Engineer: The target is a GAF domain-containing protein from Cyanobacteriota: MIPETVLPEVIENVFVANSKPQDVFAALLPAVCDVLHTNRCFLHLRNPRTRMYQNLCWRRSPEIPDTSTNGWEAEIEWEREDPMFAAALRAAPSIFVEDVELAGADVLNIDFERKYFGHRALIHAHLCQDGLLWAILQPCIFGHPRVWDEFDRSFIHQVLEKLKPFVLSYVRDAEVHKL

The starting design is a 94-residue minibinder: SPEELRRLLDRLPPEARRRVEELMERVRRDAAARGGPSGPDADFAAFDAFVAGAWEILREFGVEDRELQLKILSAIQRLYNESDNFLEALAAVQ

This is the structural model for those sequences.
């Protein structure tokens, strides 16, 4: 039996010390960047029925583009130009991009990535429930490529599992209160 | 490890290798000149500056071996992950 990779204590503490989803999200993003040594991490939260979304973003310095939104917004049809977003909407497995400049056109649209994100390497982590996409967690690196090893991949999988109930609760709660 | 990174750097063209060694010295010097307390934040800043600078040098000197490029970047990452003090680890590479 192969033992499961243990989550770093800083990450376990995010989920143990915080009960409100908003507090979990705010603490998680910088903690992911500390563990993976990434420059930005954002969380695209969405309701798969209504396509309303909200982005939360942590960045290591102010010159890194901020992807956060002011509250909830309607998604536009990004899947027409963004193969990674299209794959996420289909509940495909998470995508690990070691070098945006060398990825195939079937994986990503390099002009789209350059225009809107500017990252050189990223994880496009898909949080799905029952074949529907509820969130994308996206840590990334600027300036150079990155090899995502088995620790990084296992870490993301475990984070998505722990994060899921908070995302579902948050998004469902937001929908109820808009009545 | 320091030895792992040193072995990979030995495979570079001499000019590129010299530039990486100069970068190591500059990163350590810049950290000392700031006069800030040592700790995780200072260590990460040194790592970030070194990996970005190393990538620039690889591009500038036309190191086209993709496998070698990725092994160097991975070795820098492992050096940071496995050391208590990245600046000391860099000194050991030299």
């Amino acid at each position: 039996m192969i033992p499961e990779t243990v989550l770093p204590e800083v990450i376990e503490n995010v989920f143990v010390a915080n009960s409100k989803p908003q507090d979990v999200f705010a603490a998680l993003l910088p903690a992911v960047c500390d563990v993976l040594h990434t420059n930005r991490c954002f969380l695209h939260l969405r309701n798969p029925r209504t396509r309303m979304y909200q982005n939360l973003c942590w960045r290591r310095s102010p010159e890194i583009p901020d992807t956060s939104t002011n509250g909830w917004e309607a998604e536009i049809e990004w899947e027409r130009e963004d193969p990674m977003f299209a794959a996420a909407l289909r509940a495909a497995p998470s995508i690990f991009v070691e070098d945006v400049e060398l990825a195939g056109a079937d994986v990503l649209n390099i002009d789209f990535e350059r225009k809107y994100f500017g990252h050189r390497a990223l994880i496009h982590a898909h949080l799905c429930q029952d074949g529907l996409l509820w969130a994308i967690l996206q840590p990334c690196i600027f300036g150079h490529p990155r090899v995502w090893d088995e620790f990084d991949r296992s870490f993301i999988h475990q984070v998505l599992e722990k994060l899921k109930p908070f995302v579902l609760s948050y998004v469902r709660d937001a929908e109820v209160h808009k009545l | 490890s320091p030895e792992e990174l040193r072995r990979l750097l030995d495979r570079l063209p001499p000019e590129a290798r010299r530039r990486v060694e100069e970068l190591m010295e500059r990163v350590r010097r810049d950290a000392a000149a700031r006069g800030g307390p040592s700790g995780p934040d200072a260590d990460f800043a040194a790592f970030d500056a070194f990996v970005a600078g190393a990538w620039e040098i690889l591009r500038e000197f036309g190191v086209e071996d993709r496998e070698l490029q990725l092994k160097i970047l991975s070795a820098i990452q492992r050096l940071y992950n496995e050391s208590d003090n990245f600046l000391e680890a860099l000194a050991a590479v030299q």

How does it sit?

Analyst: The structures and effects I describe are computed, not measured, and real binding may differ. The binder's third and fourth helices lie against a site made mostly of loops. Binder F44, Y80 and N81 gather around target H37, while Q77 hydrogen-bonds to target H37 and R146. Binder V51, W55, L70 and L73 cover the target loop from H144 to V147, and binder R66 pairs with target D99.

Engineer: Binder D43, in helix 3, has no lasting contact with the target. What does D43S do to binding strength?

Analyst: Predicted strength is unaffected. Serine makes no lasting contact either, which probably explains it. Nearby, binder Q77 settles against target R146 and binder W55 leaves target R120. The starting design remains the baseline.

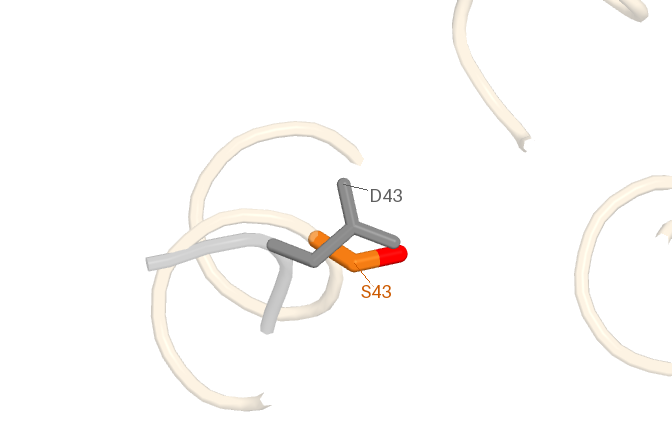
D43S, with the old side chain gray and the new one orange; target residues, blue in these close-ups, are too distant to appear. Only one of the repeated predictions is pictured each time, with dashes for its possible hydrogen bonds; the text counts only contacts that most of the models share.

Engineer: Binder N81, in helix 4, hydrogen-bonds to target H37. Could N81D give a tighter hold?

Analyst: Yes, the predicted hold is tighter. Aspartate keeps the hydrogen bond and also rests against H37. A carboxylate is likely the better partner for histidine, especially if the ring carries some positive charge. This mutant becomes the baseline.

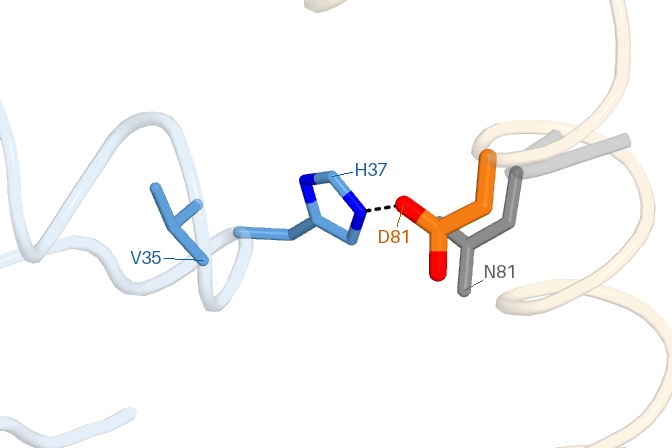
N81D with target V35 and H37.

Engineer: Binder D48, in helix 3, only grazes target N39. True or false: D48E changes binding very little.

Analyst: True, as modelled. The longer glutamate hydrogen-bonds to N39, but the bond may only repay the cost of displacing water and fixing a flexible side chain. D48 stays.

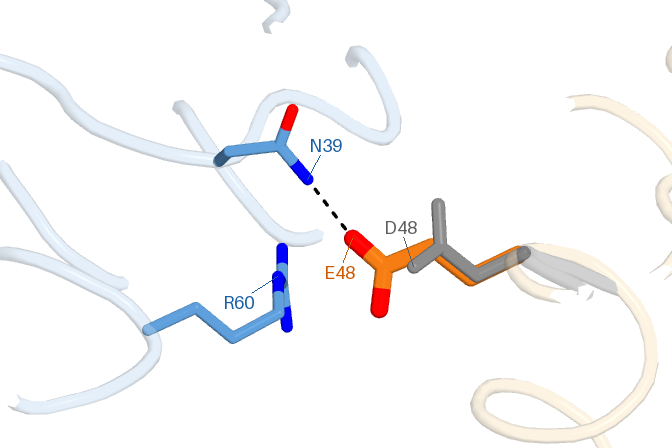
D48E with target N39 and R60.

Engineer: Binder Y80, in helix 4, leans on target H37. What is the impact of Y80Q?

Analyst: Predicted binding strength decreases. Glutamine still meets H37, but presumably offers a poorer surface than a broad aromatic ring. The baseline keeps Y80.

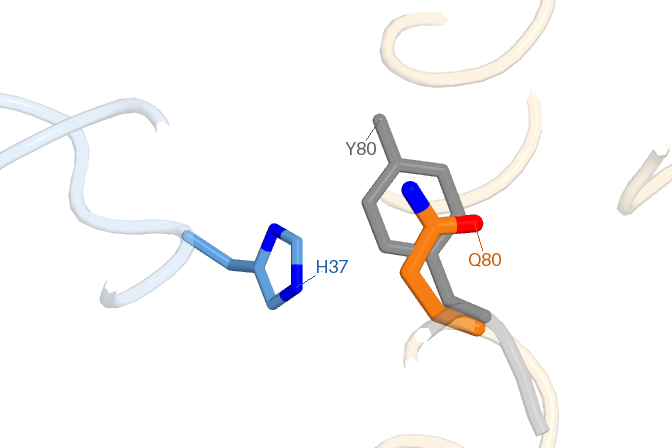
Y80Q with target H37.

Engineer: Binder L73, in helix 4, sits against target P145. Could L73I tighten the hold?

Analyst: No, the computed hold stays similar. Isoleucine only brushes target H144 and P145, but binder L70 now reaches P145 and may compensate. L73 stays.

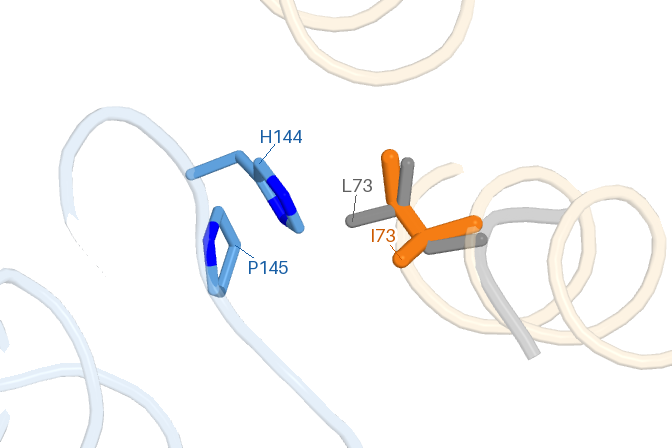
L73I with target H144 and P145.

Engineer: Binder R66, in helix 4, forms a salt bridge with target D99 and touches target L102. True or false: R66A makes little difference.

Analyst: False; predicted binding deteriorates sharply. Alanine keeps neither contact. It has no charge and little reach, so this end of the interface probably loses an anchor. R66 stays.

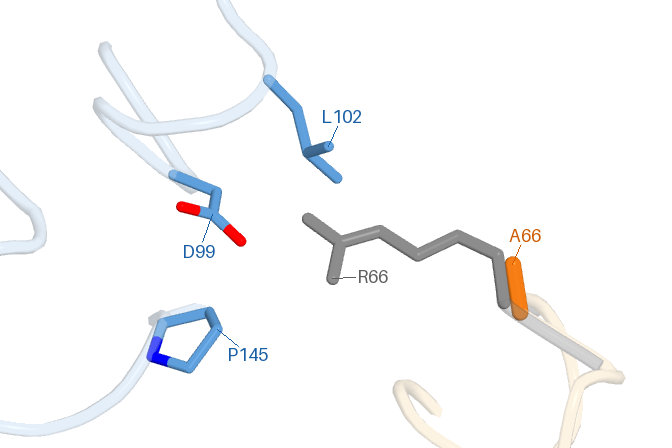
R66A with target D99, L102 and P145.

Engineer: Binder F44, in helix 3, lies against target H37 and R60. How does F44Y affect binding strength?

Analyst: It is expected to be unaffected. Tyrosine keeps both contacts and adds a hydrogen bond to R60. The shared ring seems to do the work, and the baseline keeps F44.

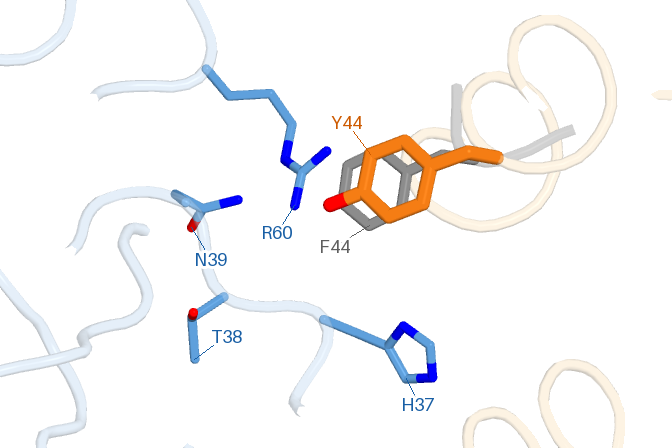
F44Y with target H37, T38, N39 and R60.

Engineer: Binder V51, in helix 3, touches target H144. Might V51L give a firmer grip?

Analyst: No, the predicted grip is far looser, and the mutant cannot be placed reliably on the target. Leucine branches farther from the backbone than valine and may fit badly, though there are no dependable contacts to confirm that. The substitution is dropped.

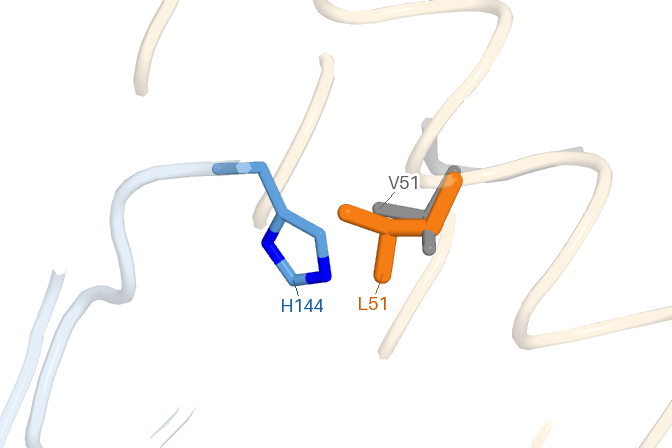
V51L with target H144.

Engineer: Back to binder Y80 and its contact with target H37. True or false: Y80F changes binding very little.

Analyst: True, in the prediction. Phenylalanine rests on H37 too. Together with Y80Q, this suggests that the ring matters and the hydroxyl is dispensable. The baseline is unchanged.

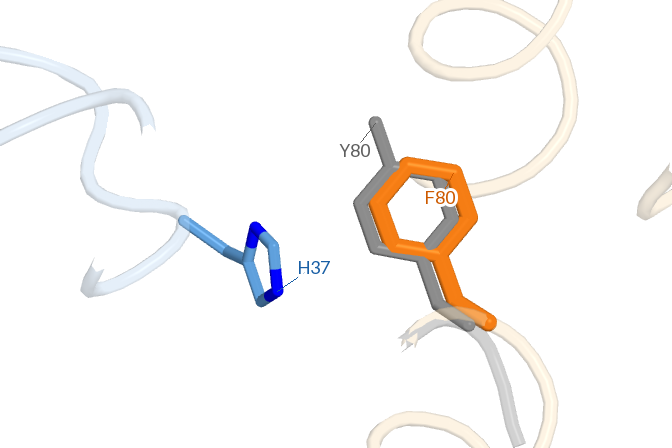
Y80F with target H37.

Engineer: What happens when binder V51, beside target H144, takes the substitution V51D?

Analyst: Predicted binding strength falls steeply, and the binder's placement is uncertain. Aspartate helps beside a histidine at position 81, but here it may bury a charge where nonpolar contact is needed. It is not kept.

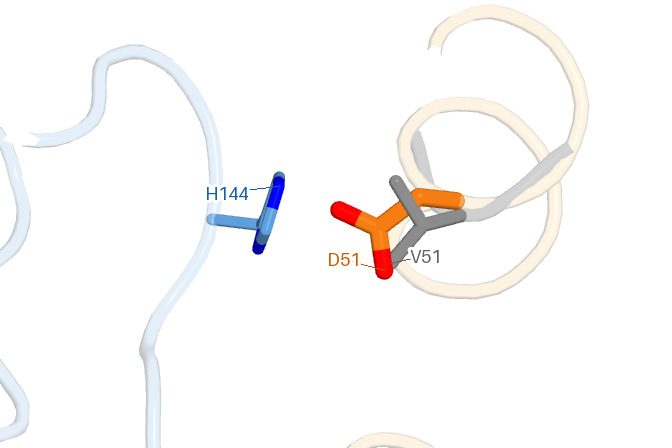
V51D laid onto the earlier design's pose, with target H144.

Engineer: Binder R66 meets target D99 and L102. Could R66Q hold more tightly?

Analyst: No, the modelled hold is looser, though less so than with alanine. Glutamine retains L102, and binder S74 picks up target V147, but the salt bridge is gone. Those contacts apparently cannot replace the charge pair, so R66 stays.

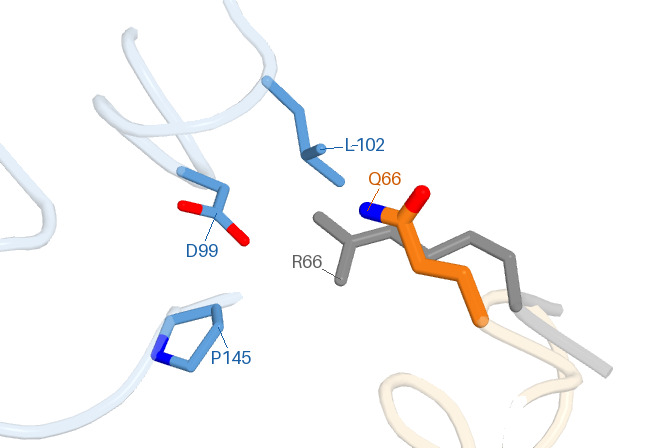
R66Q with target D99, L102 and P145.

Engineer: True or false: V51I, at the binder's contact with target H144, leaves binding much the same.

Analyst: False; predicted binding improves. Isoleucine still lies against H144. It keeps valine's branch next to the backbone and adds a carbon, plausibly filling the space better without leucine's change of shape. The baseline is now V51I+N81D.

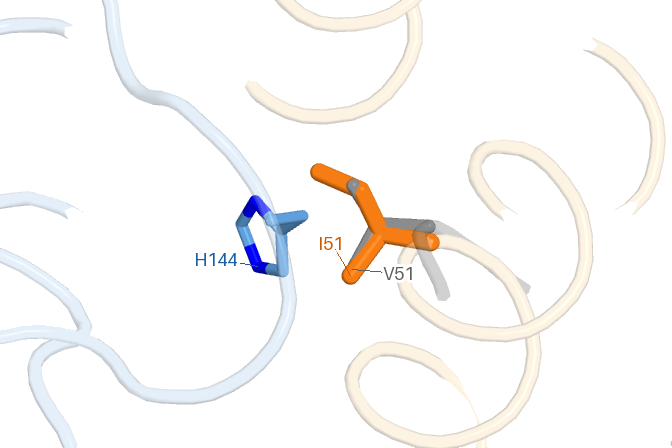
V51I with target H144.

Engineer: Binder D81 hydrogen-bonds to target H37 and rests against it. What does reverting it with D81N do?

Analyst: Computed binding strength drops greatly. Asparagine preserves the hydrogen bond but loses the additional close contact. Since the two side chains are similar in size, the charge is the likely advantage, and D81 stays.

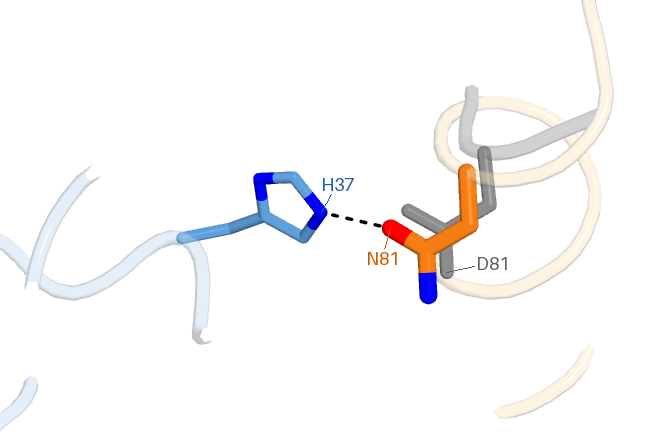
D81N with target H37.

Engineer: Could R66M, replacing the binder's salt-bridge partner for target D99, tighten the hold?

Analyst: No, the predicted hold is much looser, with no trustworthy placement on the target. Methionine is long but neutral, so length alone seems insufficient. Like alanine and glutamine, it cannot pair with D99. R66 stays.

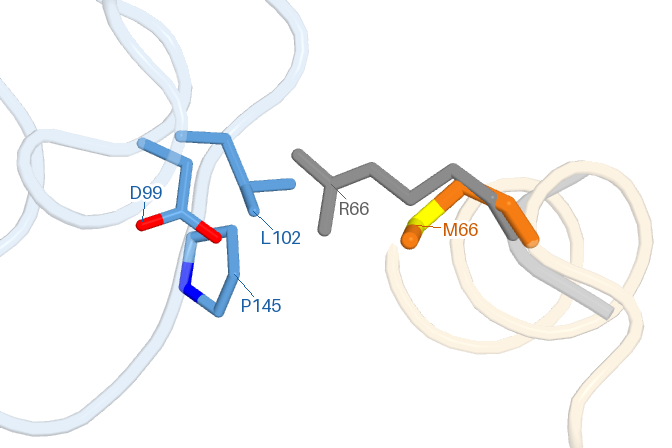
R66M with target D99, L102 and P145.

Engineer: Binder I51 sits against target H144. True or false: I51Y has little effect.

Analyst: False; binding is expected to deteriorate. Tyrosine contacts target H144 and R146 and hydrogen-bonds to the backbone of V147, but the binder shifts. Binder D48 and A52 gain H144, binder W55 trades R120 and H144 for R146, and the salt bridge to target D99 breaks. The ring is probably too bulky for the original fit, so I51 stays.

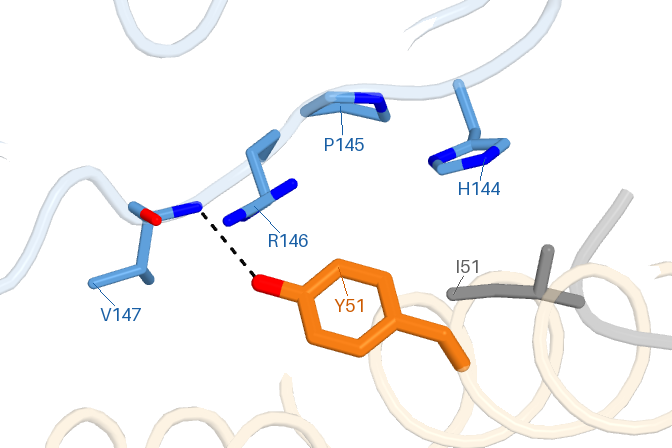
I51Y with target H144, P145, R146 and V147.

Engineer: In the current baseline, binder Q77 in helix 4 lies against target R146. What is the impact of Q77H?

Analyst: Predicted binding strength increases. Histidine keeps R146 while both touching and hydrogen-bonding to target H37. Binder W55 also leaves target R120 and gains a hydrogen bond to the backbone of target G143. A flat, polar ring seems well suited to bridging H37 and R146. This mutant becomes the baseline.

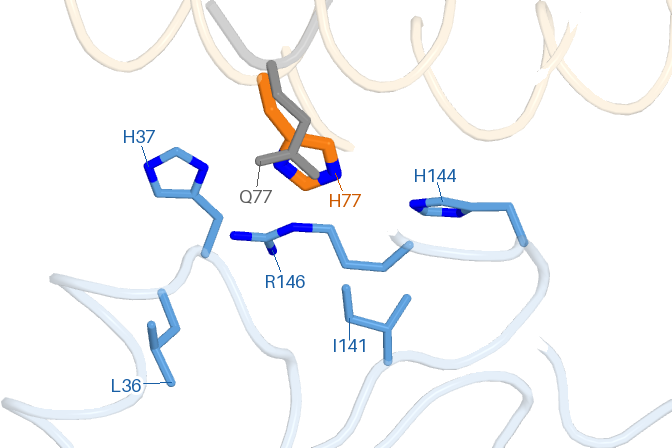
Q77H with target L36, H37, I141, H144 and R146.

Engineer: Binder L73 touches target P145. Could L73M give a tighter hold?

Analyst: No, the predicted hold stays similar, although methionine makes no lasting contact and the binder shifts. Binder D48 and A52 gain target H144, and binder W55 moves its backbone hydrogen bond from target G143 to P145. Binder D81 sits less closely against H37, and the salt bridge to D99 is lost. The contacts don't explain why this costs so little, given the R66 mutants. L73 stays.

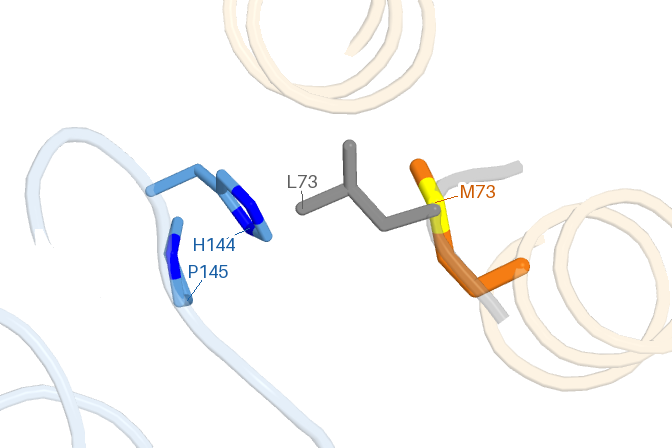
L73M with target H144 and P145.

Engineer: Which design comes out best overall?

Analyst: V51I+Q77H+N81D, which has a confidently modelled interface and is predicted to bind far better than the start: SPEELRRLLDRLPPEARRRVEELMERVRRDAAARGGPSGPDADFAAFDAFIAGAWEILREFGVEDRELQLKILSAIHRLYDESDNFLEALAAVQ

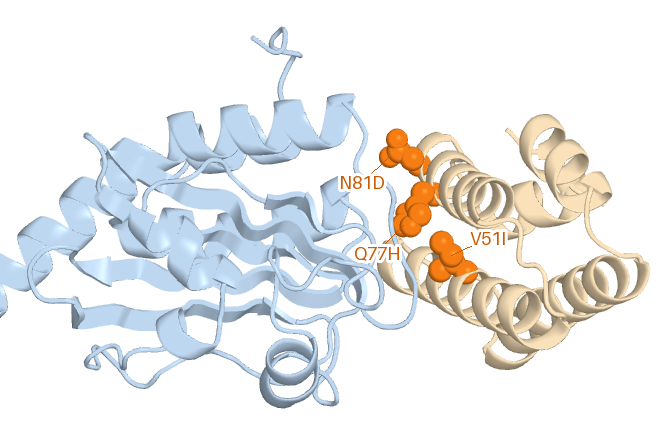
The final complex, with the target pale blue, the binder pale orange and the side chains that differ from the start as orange spheres.

Engineer: What does this target want from a binder?

Analyst: The predictions favor surrounding target H37 with rings and hydrogen-bond partners. On the binder, that means aspartate at 81, histidine at 77 reaching across to target R146, and phenylalanine or tyrosine at 44 and 80, with F47 also touching H37.

Along the target's G143 to V147 loop, they favor isoleucine at binder position 51, a modest nonpolar side chain branched near the backbone. Binder W55, L70 and L73 cover the rest, though W55 and L70 are untested and 73 tolerates isoleucine or methionine. Opposite target D99, they favor arginine at binder position 66.

They argue against leucine, aspartate or tyrosine at 51, neutral replacements at 66, glutamine at 80 and asparagine at 81. An extra hydrogen bond is not enough by itself, since those at binder positions 44 and 48 bring no predicted gain.